Nanobody mutations against a Daphnia peptidylprolyl isomerase

The target is a peptidylprolyl isomerase from Daphnia: MKNFFKLPFALLFLLIAVKAQEQQLIIEVLYLPTDCPIKSQNLDILTTDYTGTLENGTVFDSSVGGEPFSFTLGVGEVIKGWDMGLLDMCVTERRKLTIPPSLAYGEQGTSDGVIPPNATIIFDVELLGINRP

The starting nanobody, numbered sequentially along its chain, is: EVQLVESGGGVVQPGGSLRLSCVASRIVAILSDMAWYRQTPGNQRDWLATISSDGTTNYADSVKGRFTVSRDNAKNTVYLQMNSLRPEDTALYYCRDLWFDYWGQGTLVTVSS

In silico complex, binder last:
């Protein structure tokens, strides 16, 4: 009654804890190219166009119509939802990322109040290029 | 390209105080270890203070005890509280992201004698 029953209950508690901790990052592919010779991986320099919105549709940031945004994937240069959500992505692919507060700006939000406390945020991201050093 | 944006500069009398703020131009960018610098015309930028992502601070002797660097990581913002300001503190003040080498355009502080 000890090890066998403990394992199933430990797995159940782990799954519940994992869900509660992560609060789901949702990745929706809006456009996937037919030709994808290279996919993004950690340490790639990604160049993106994006629009970020609150759940109510308010745009809080966008690169569209201005300079694209480039960053190194997987090193904490950006919020965790981006490091997780832009992995394994083709050039020209577009994704909608629904990012829970735990992977974005948390309970406090941003200092200017543009992102309120405990906000889920949404990004439409197009991958424009990969530079692999 | 990420730029840093400083704010809070202005004109203040000697003995006065100002609080500078520093944010990233792209909301998704996360500030790393950060530093404050200042520059007067014809001179190179002088280091003033550093704050690590964990909140550990270091100061130049010229400002120790008068200036305090702080951060709010949840708000992705770094501050420079400047107290007991003197005319020689008149300068253009910059923040710098040390890991990714981003700079701001600076904010002007003028201490009128």
């Amino acid at each position: 009654m000890k090890n066998f029953f403990k394992l199933p209950f430990a797995l159940l508690f782990l799954l519940i804890a994992v869900k509660a901790q992560e609060q789901q990052l949702i990745i929706e592919v809006l456009y996937l190219p037919t030709d994808c010779p290279i996919k993004s991986q950690n340490l790639d320099i990604l160049t993106t166009d994006y629009t970020g919105t609150l759940e109510n549709g308010t745009v809080f940031d966008s690169s569209v119509g201005g300079e694209p945004f480039s960053f190194t994937l997987g090193v904490g240069e950006v919020i965790k939802g981006w490091d997780m959500g832009l992995l394994d992505m083709c050039v020209t692919e577009r994704r909608k990322l629904t990012i829970p507060p735990s992977l974005a700006y948390g309970e406090q939000g941003t200092s200017d109040g543009v992102i309120p406390p405990n906000a889920t945020i949404i990004f439409d991201v197009e991958l424009l290029g990969i530079n692999r050093p | 390209e990420v730029q840093l944006v400083e704010s809070g500069g202005g004109v203040v009398q000697p003995g006065g105080s100002l609080r500078l703020s520093c944010v990233a131009s792209r909301i998704v960018a996360i500030l790393s270890d950060m530093a404050w610098y200042r520059q007067t015309p014809g001179n190179q930028r002088d280091w003033l203070a550093t704050i690590s992502s964990d909140g550990t601070t270091n100061y130049a002797d010229s400002v120790k005890g008068r200036f305090t660097v702080s951060r709010d990581n949840a708000k992705n913002t770094v501050y420079l509280q400047m107290n007991s300001l003197r005319p020689e503190d008149t300068a253009l003040y910059y923040c710098r992201d040390l890991w990714f080498d981003y700079w701001g355009q600076g904010t002007l502080v003028t201490v009128s004698s």

All structures and outcomes described here are computed predictions, not laboratory measurements.

Problem: What happens when the nanobody's Ile30, in the CDR1 loop, is changed to Ser and its Tyr102, in CDR3, to Phe?

Solution: The mutant is a far poorer predicted binder, so the starting design remains the parent. Ile30 lies against the target's Glu77, Val78 and Ile79, with a backbone hydrogen bond to Glu77, and Tyr102 also hydrogen-bonds to Glu77. Ser offers little nonpolar surface and Phe lacks the hydroxyl. Either loss could matter, but the mutant has no reliable modelled placement to inspect.

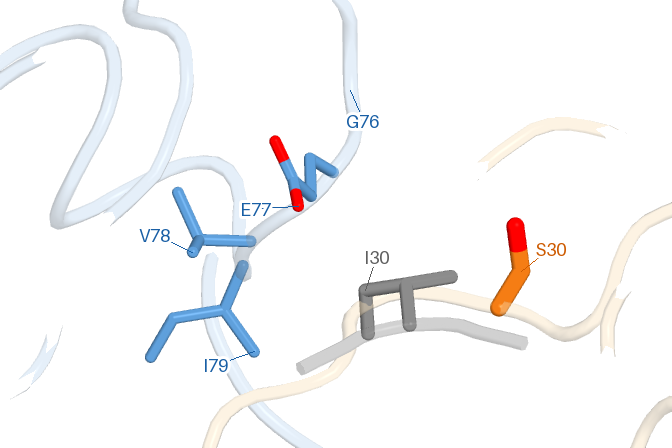
Ile30 to Ser near the target's Glu77, Val78 and Ile79, with the old side chain gray, the new one orange and target residues blue. In every panel, a dashed line is a polar contact in that particular model; the description keeps to bonds found in a majority of the models.

Problem: How does the nanobody respond to Ile27 to Val with Ile30 to Leu, both in CDR1?

Solution: This pair gives a better predicted binder and becomes the parent. Val27 keeps its backbone hydrogen bonds to the target's Asp61 and Tyr105 and still touches Phe60 and Ile115, but trades packing on Asp61 and Thr110 for packing on Tyr105. Leu30 preserves the contacts of Ile30, and the binder's Arg26 gains a hydrogen bond to the target's Tyr50. The loop may sit more comfortably, though neither mutation can be credited alone.

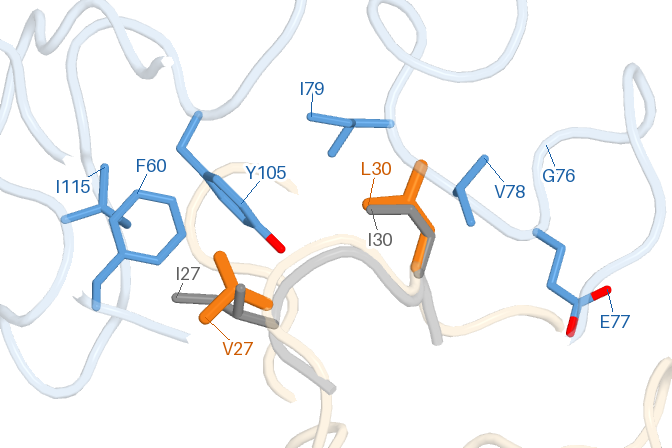
Ile27 to Val and Ile30 to Leu with the target's Phe60, Glu77, Ile79 and Tyr105.

Problem: What follows from changing the CDR1 neighbors Arg26 to Met and Val27 to Gln?

Solution: The result is a much poorer predicted binder, with no dependable pose, and the parent stays. Arg26 hydrogen-bonds to the target's Tyr50 and the backbone of Glu67, which a Met side chain is ill equipped to do. Gln27 brings a longer, polar group to the hydrophobic spot Val27 fills. Both are plausible liabilities.

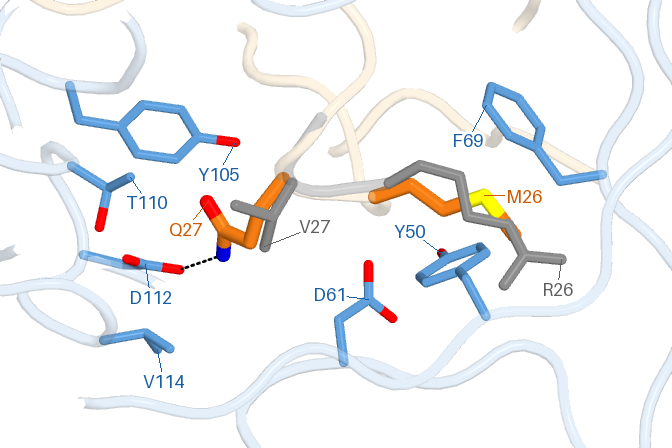
Arg26 to Met and Val27 to Gln near the target's Tyr50, Asp61, Phe69 and Tyr105.

Problem: And if Arg26 to Met is paired with Val28 to Leu, also in CDR1?

Solution: Again the mutant is a far poorer predicted binder, and it is dropped. Val28 nestles among the target's Phe69, Ile79, Trp82 and Phe123, its backbone bonded to that of Ile79. Leu is similarly hydrophobic but branches farther out. The model finds no convincing arrangement, so a misfit there cannot be separated from the loss of Arg26.

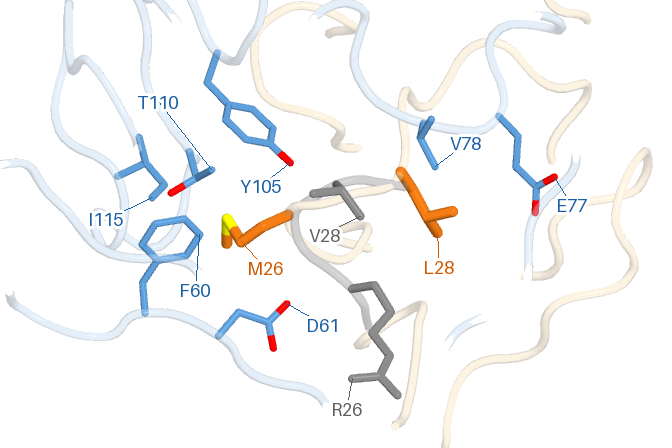
Arg26 to Met and Val28 to Leu near the target's Phe60, Asp61, Val78 and Tyr105.

Problem: What does Arg26 to Gly do alongside Val28 to Leu?

Solution: A much poorer predicted binder emerges, its position on the target uncertain, and the parent is unchanged. Gly gives up the side chain that bonds to the target's Tyr50 and Glu67 and rests on Ser63 and Phe69. It may also loosen the loop. Leu28 has appeared only without Arg26, so its own effect is unknown.

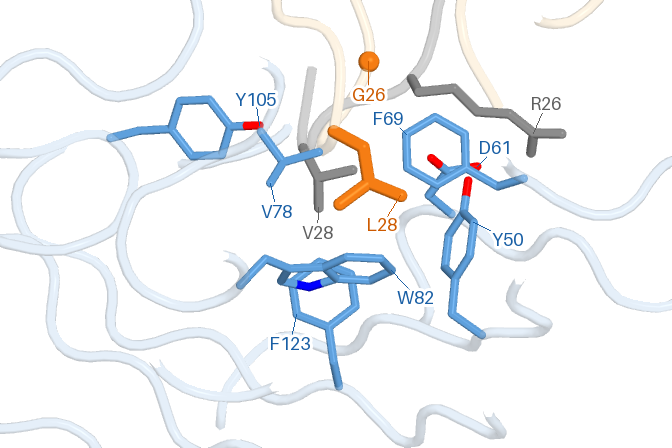
Arg26 to Gly and Val28 to Leu near the target's Tyr50, Phe69, Trp82 and Phe123.

Problem: How does the binder fare with Arg26 to Asp in CDR1 and Phe100 to Lys in CDR3?

Solution: It is a far poorer predicted binder with no trustworthy pose, and neither mutation is kept. Asp26 puts a negative charge near the target's Asp61 and Glu67, which may repel it. Lys100 replaces a ring that lies on the target's Val75 and Glu77. This mutant alone cannot apportion the loss.

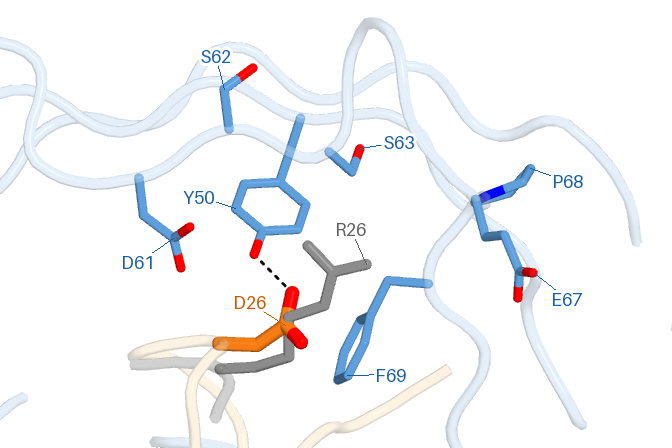
Arg26 to Asp beside the target's Tyr50, Asp61, Glu67 and Phe69.

Problem: What is the effect of Val28 to Met with Met34 to Val, both in CDR1?

Solution: Together they make a better predicted binder, the new parent. Met28 retains the contacts of Val28 and also reaches the target's Tyr50 and Val78, suggesting that a long, flexible chain fills this aromatic pocket more fully. The binder's Arg26 now packs against the target's Tyr50, and its framework Asn76 hydrogen-bonds to Tyr105. Residue 34 makes no lasting target contact in either form, but could contribute indirectly.

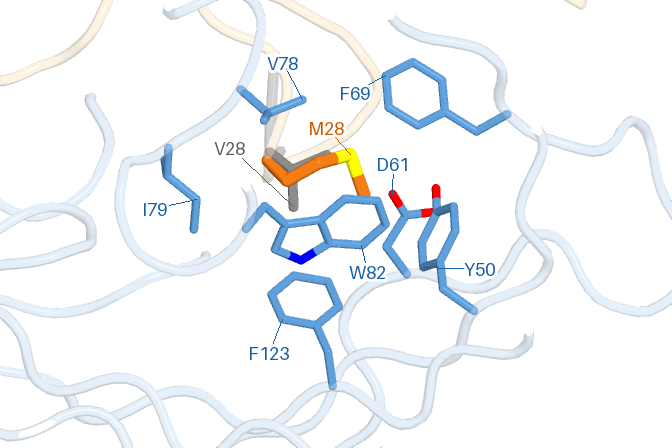
Val28 to Met among the target's Tyr50, Phe69, Val78, Ile79, Trp82 and Phe123.

Problem: What does Phe100 to Lys do by itself?

Solution: The mutant is a better predicted binder and is carried forward. Lys100 gives up the contact with the target's Val75 but forms a salt bridge with Glu77, a natural partner for its positive charge. The binder's Tyr102 loses its hydrogen bond to that glutamate, while its Ala29 settles against the target's Phe69. This points to Asp26 as the earlier problem, although the parent has since changed.

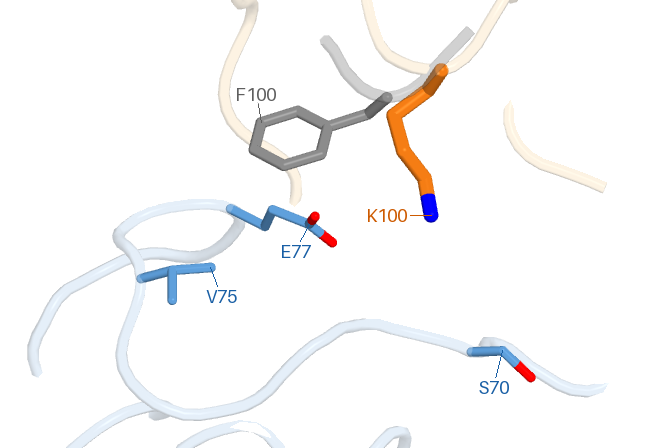
Phe100 to Lys beside the target's Ser70, Val75 and Glu77.

Problem: What comes of Arg26 to Tyr as a single mutation?

Solution: Tyr makes a far poorer predicted binder, so Arg26 stays. The ring still touches the target's Phe69, but the packing on Tyr50 and the hydrogen bond to the Glu67 backbone disappear. With nothing else mutated, this is direct evidence for arginine here, probably for its reach, charge and hydrogen-bond donors.

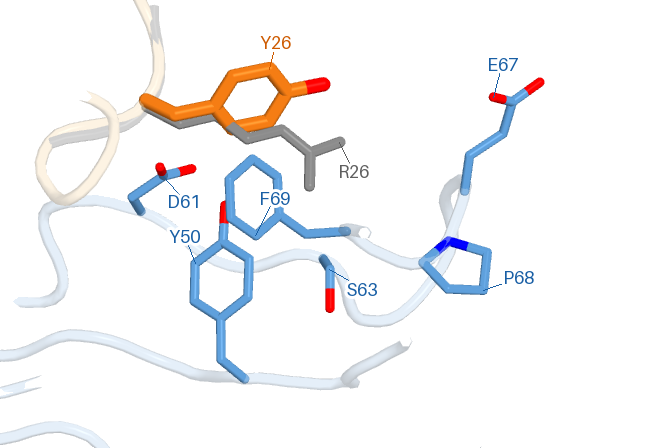
Arg26 to Tyr near the target's Tyr50, Asp61, Glu67 and Phe69.

Problem: How does Leu30 to Tyr affect the nanobody?

Solution: It yields a poorer predicted binder, and Leu30 is retained. Tyr30 keeps the backbone bond to the target's Glu77 and the packing along Glu77, Val78 and Ile79, and even adds Tyr105. The contacts do not explain the decline, though a bulky ring may fit less easily than an aliphatic chain.

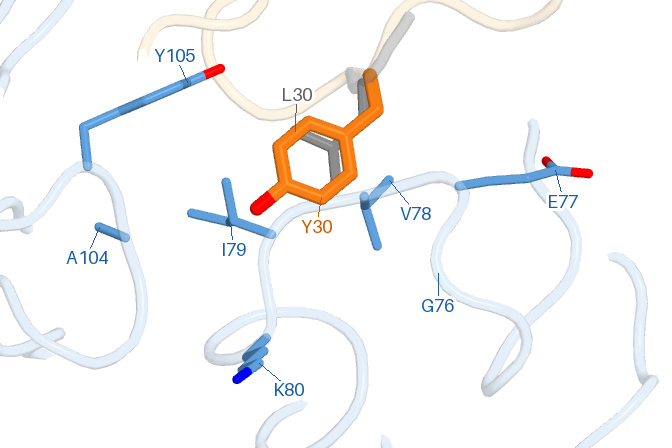
Leu30 to Tyr with the target's Glu77, Val78, Ile79 and Tyr105.

Problem: What changes with Lys100 to Ser in CDR3?

Solution: Compared with the parent, this is a poorer predicted binder, and it is set aside. Lys100 both leans on the target's Glu77 and pairs with its charge, whereas the short, neutral Ser has no persistent target contact. Length and positive charge both appear useful here.

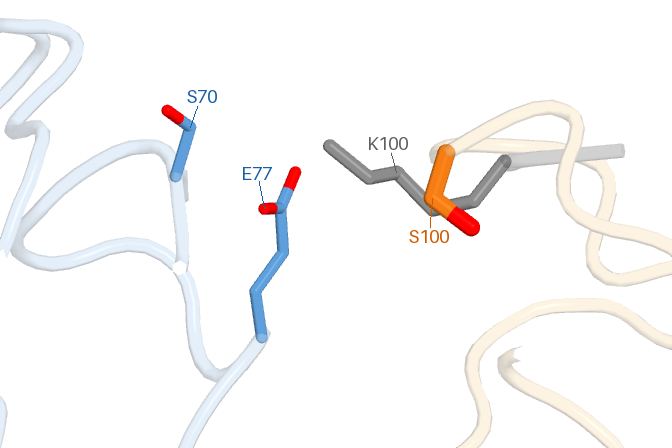
Lys100 to Ser near the target's Ser70 and Glu77.

Problem: What is the outcome of Met28 to Thr in CDR1?

Solution: The mutant is a much poorer predicted binder, so Met28 remains. Thr28 keeps the backbone bond to the target's Ile79 and touches Phe69, Trp82 and Phe123, but no longer packs against Tyr50 or Ile79. The binder's framework residues Lys75 and Thr77 also lose contact with the target's Ser111. Thr likely underfills the pocket while bringing a hydroxyl into nonpolar surroundings.

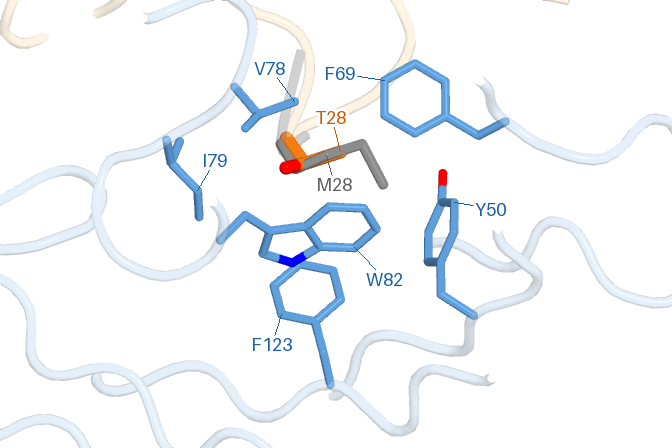
Met28 to Thr among the target's Tyr50, Phe69, Ile79, Trp82 and Phe123.

Problem: What about Met28 to Phe combined with Leu30 to Ile?

Solution: A far poorer predicted binder results, without a reliable pose, and the parent stands. The rigid Phe ring may not fit where Met bends among the target's Tyr50, Phe69, Trp82 and Phe123. Ile30 made the same contacts as Leu30 in the starting design, so Phe28 is the likelier cause, though it is not tested alone.

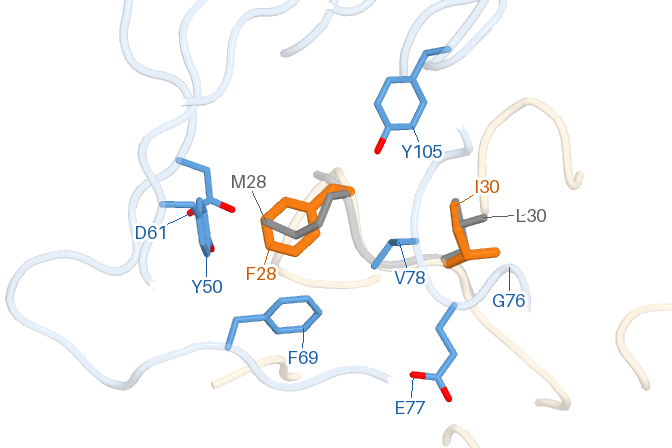
Met28 to Phe and Leu30 to Ile near the target's Tyr50, Phe69, Glu77 and Val78.

Problem: What does Trp99 to Ser in CDR3 do?

Solution: This mutation produces a better predicted binder, which becomes the parent. Neither Trp nor Ser stays in contact with the target, so the contacts leave the gain unexplained. Removing a large ring might let CDR3 position the adjacent Lys100 differently, but that is conjecture.

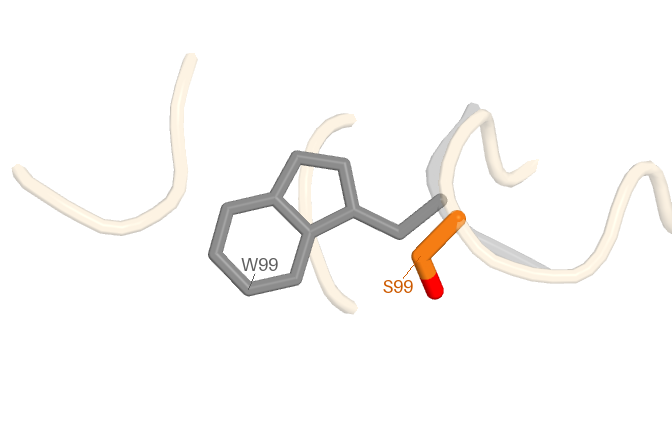
Trp99 to Ser, with no target residue near enough to be drawn.

Problem: How do Arg26 to Phe and Leu30 to Ile act together?

Solution: They give a much poorer predicted binder and are discarded. In this parent, Arg26 forms a salt bridge with the target's Asp61 and hydrogen-bonds to Tyr50 and the Glu67 backbone. Phe26 merely packs against Tyr50 and Phe69, while Ile30 matches the contacts of Leu30. The binder's Val2 and Val27 lose packing on the target's Phe69 and Tyr105 respectively, and its Lys100 loses a bond to the Ser70 backbone. Losing arginine is the probable cause, as the Tyr26 mutant suggests.

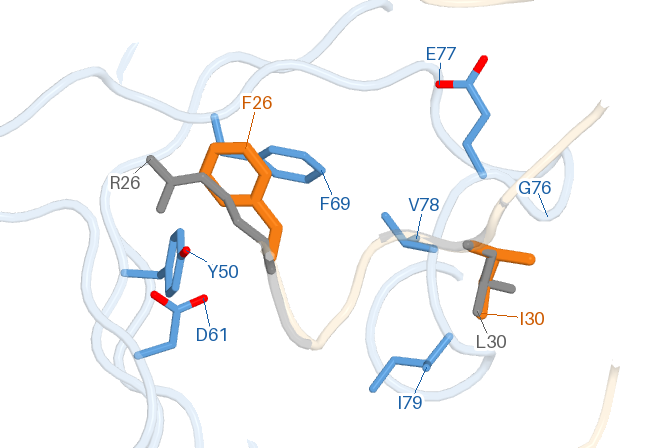
Arg26 to Phe and Leu30 to Ile near the target's Tyr50, Asp61, Phe69 and Glu77.

The best design overall carries Ile27 to Val, Val28 to Met, Ile30 to Leu, Met34 to Val, Trp99 to Ser and Phe100 to Lys. It is a far better predicted binder than the start, with a confidently modelled interface.

Its sequence is: EVQLVESGGGVVQPGGSLRLSCVASRVMALLSDVAWYRQTPGNQRDWLATISSDGTTNYADSVKGRFTVSRDNAKNTVYLQMNSLRPEDTALYYCRDLSKDYWGQGTLVTVSS

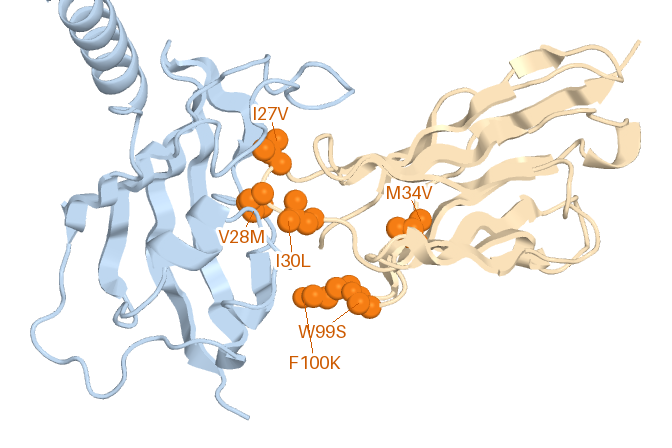
The final complex, with the target pale blue, the binder pale orange and side chains that differ from the start as orange spheres.

Against this target, the predictions favor an interface carried mainly by CDR1. They favor Arg at binder position 26, facing the target's Tyr50, Asp61 and Glu67, and a compact hydrophobic residue such as Val at 27, against Phe60, Tyr105 and Ile115. Position 28 suits a flexible, nonpolar Met in the pocket around the target's Phe69 and Trp82, and position 30 an aliphatic residue such as Leu along Glu77 to Ile79. In CDR3 they favor Lys100 opposite the target's Glu77 and, for unclear reasons, Ser over Trp at 99. The binder's framework residues 75 to 77 add support at the target's Tyr105, Gln108 and Ser111.

The predictions argue against replacing Arg26 and against Thr28, Tyr30 or Ser100 in the binder. Gln27, Leu28, Phe28, Ser30 and Phe102 appear only in unfavorable pairs, so the case against each is less certain.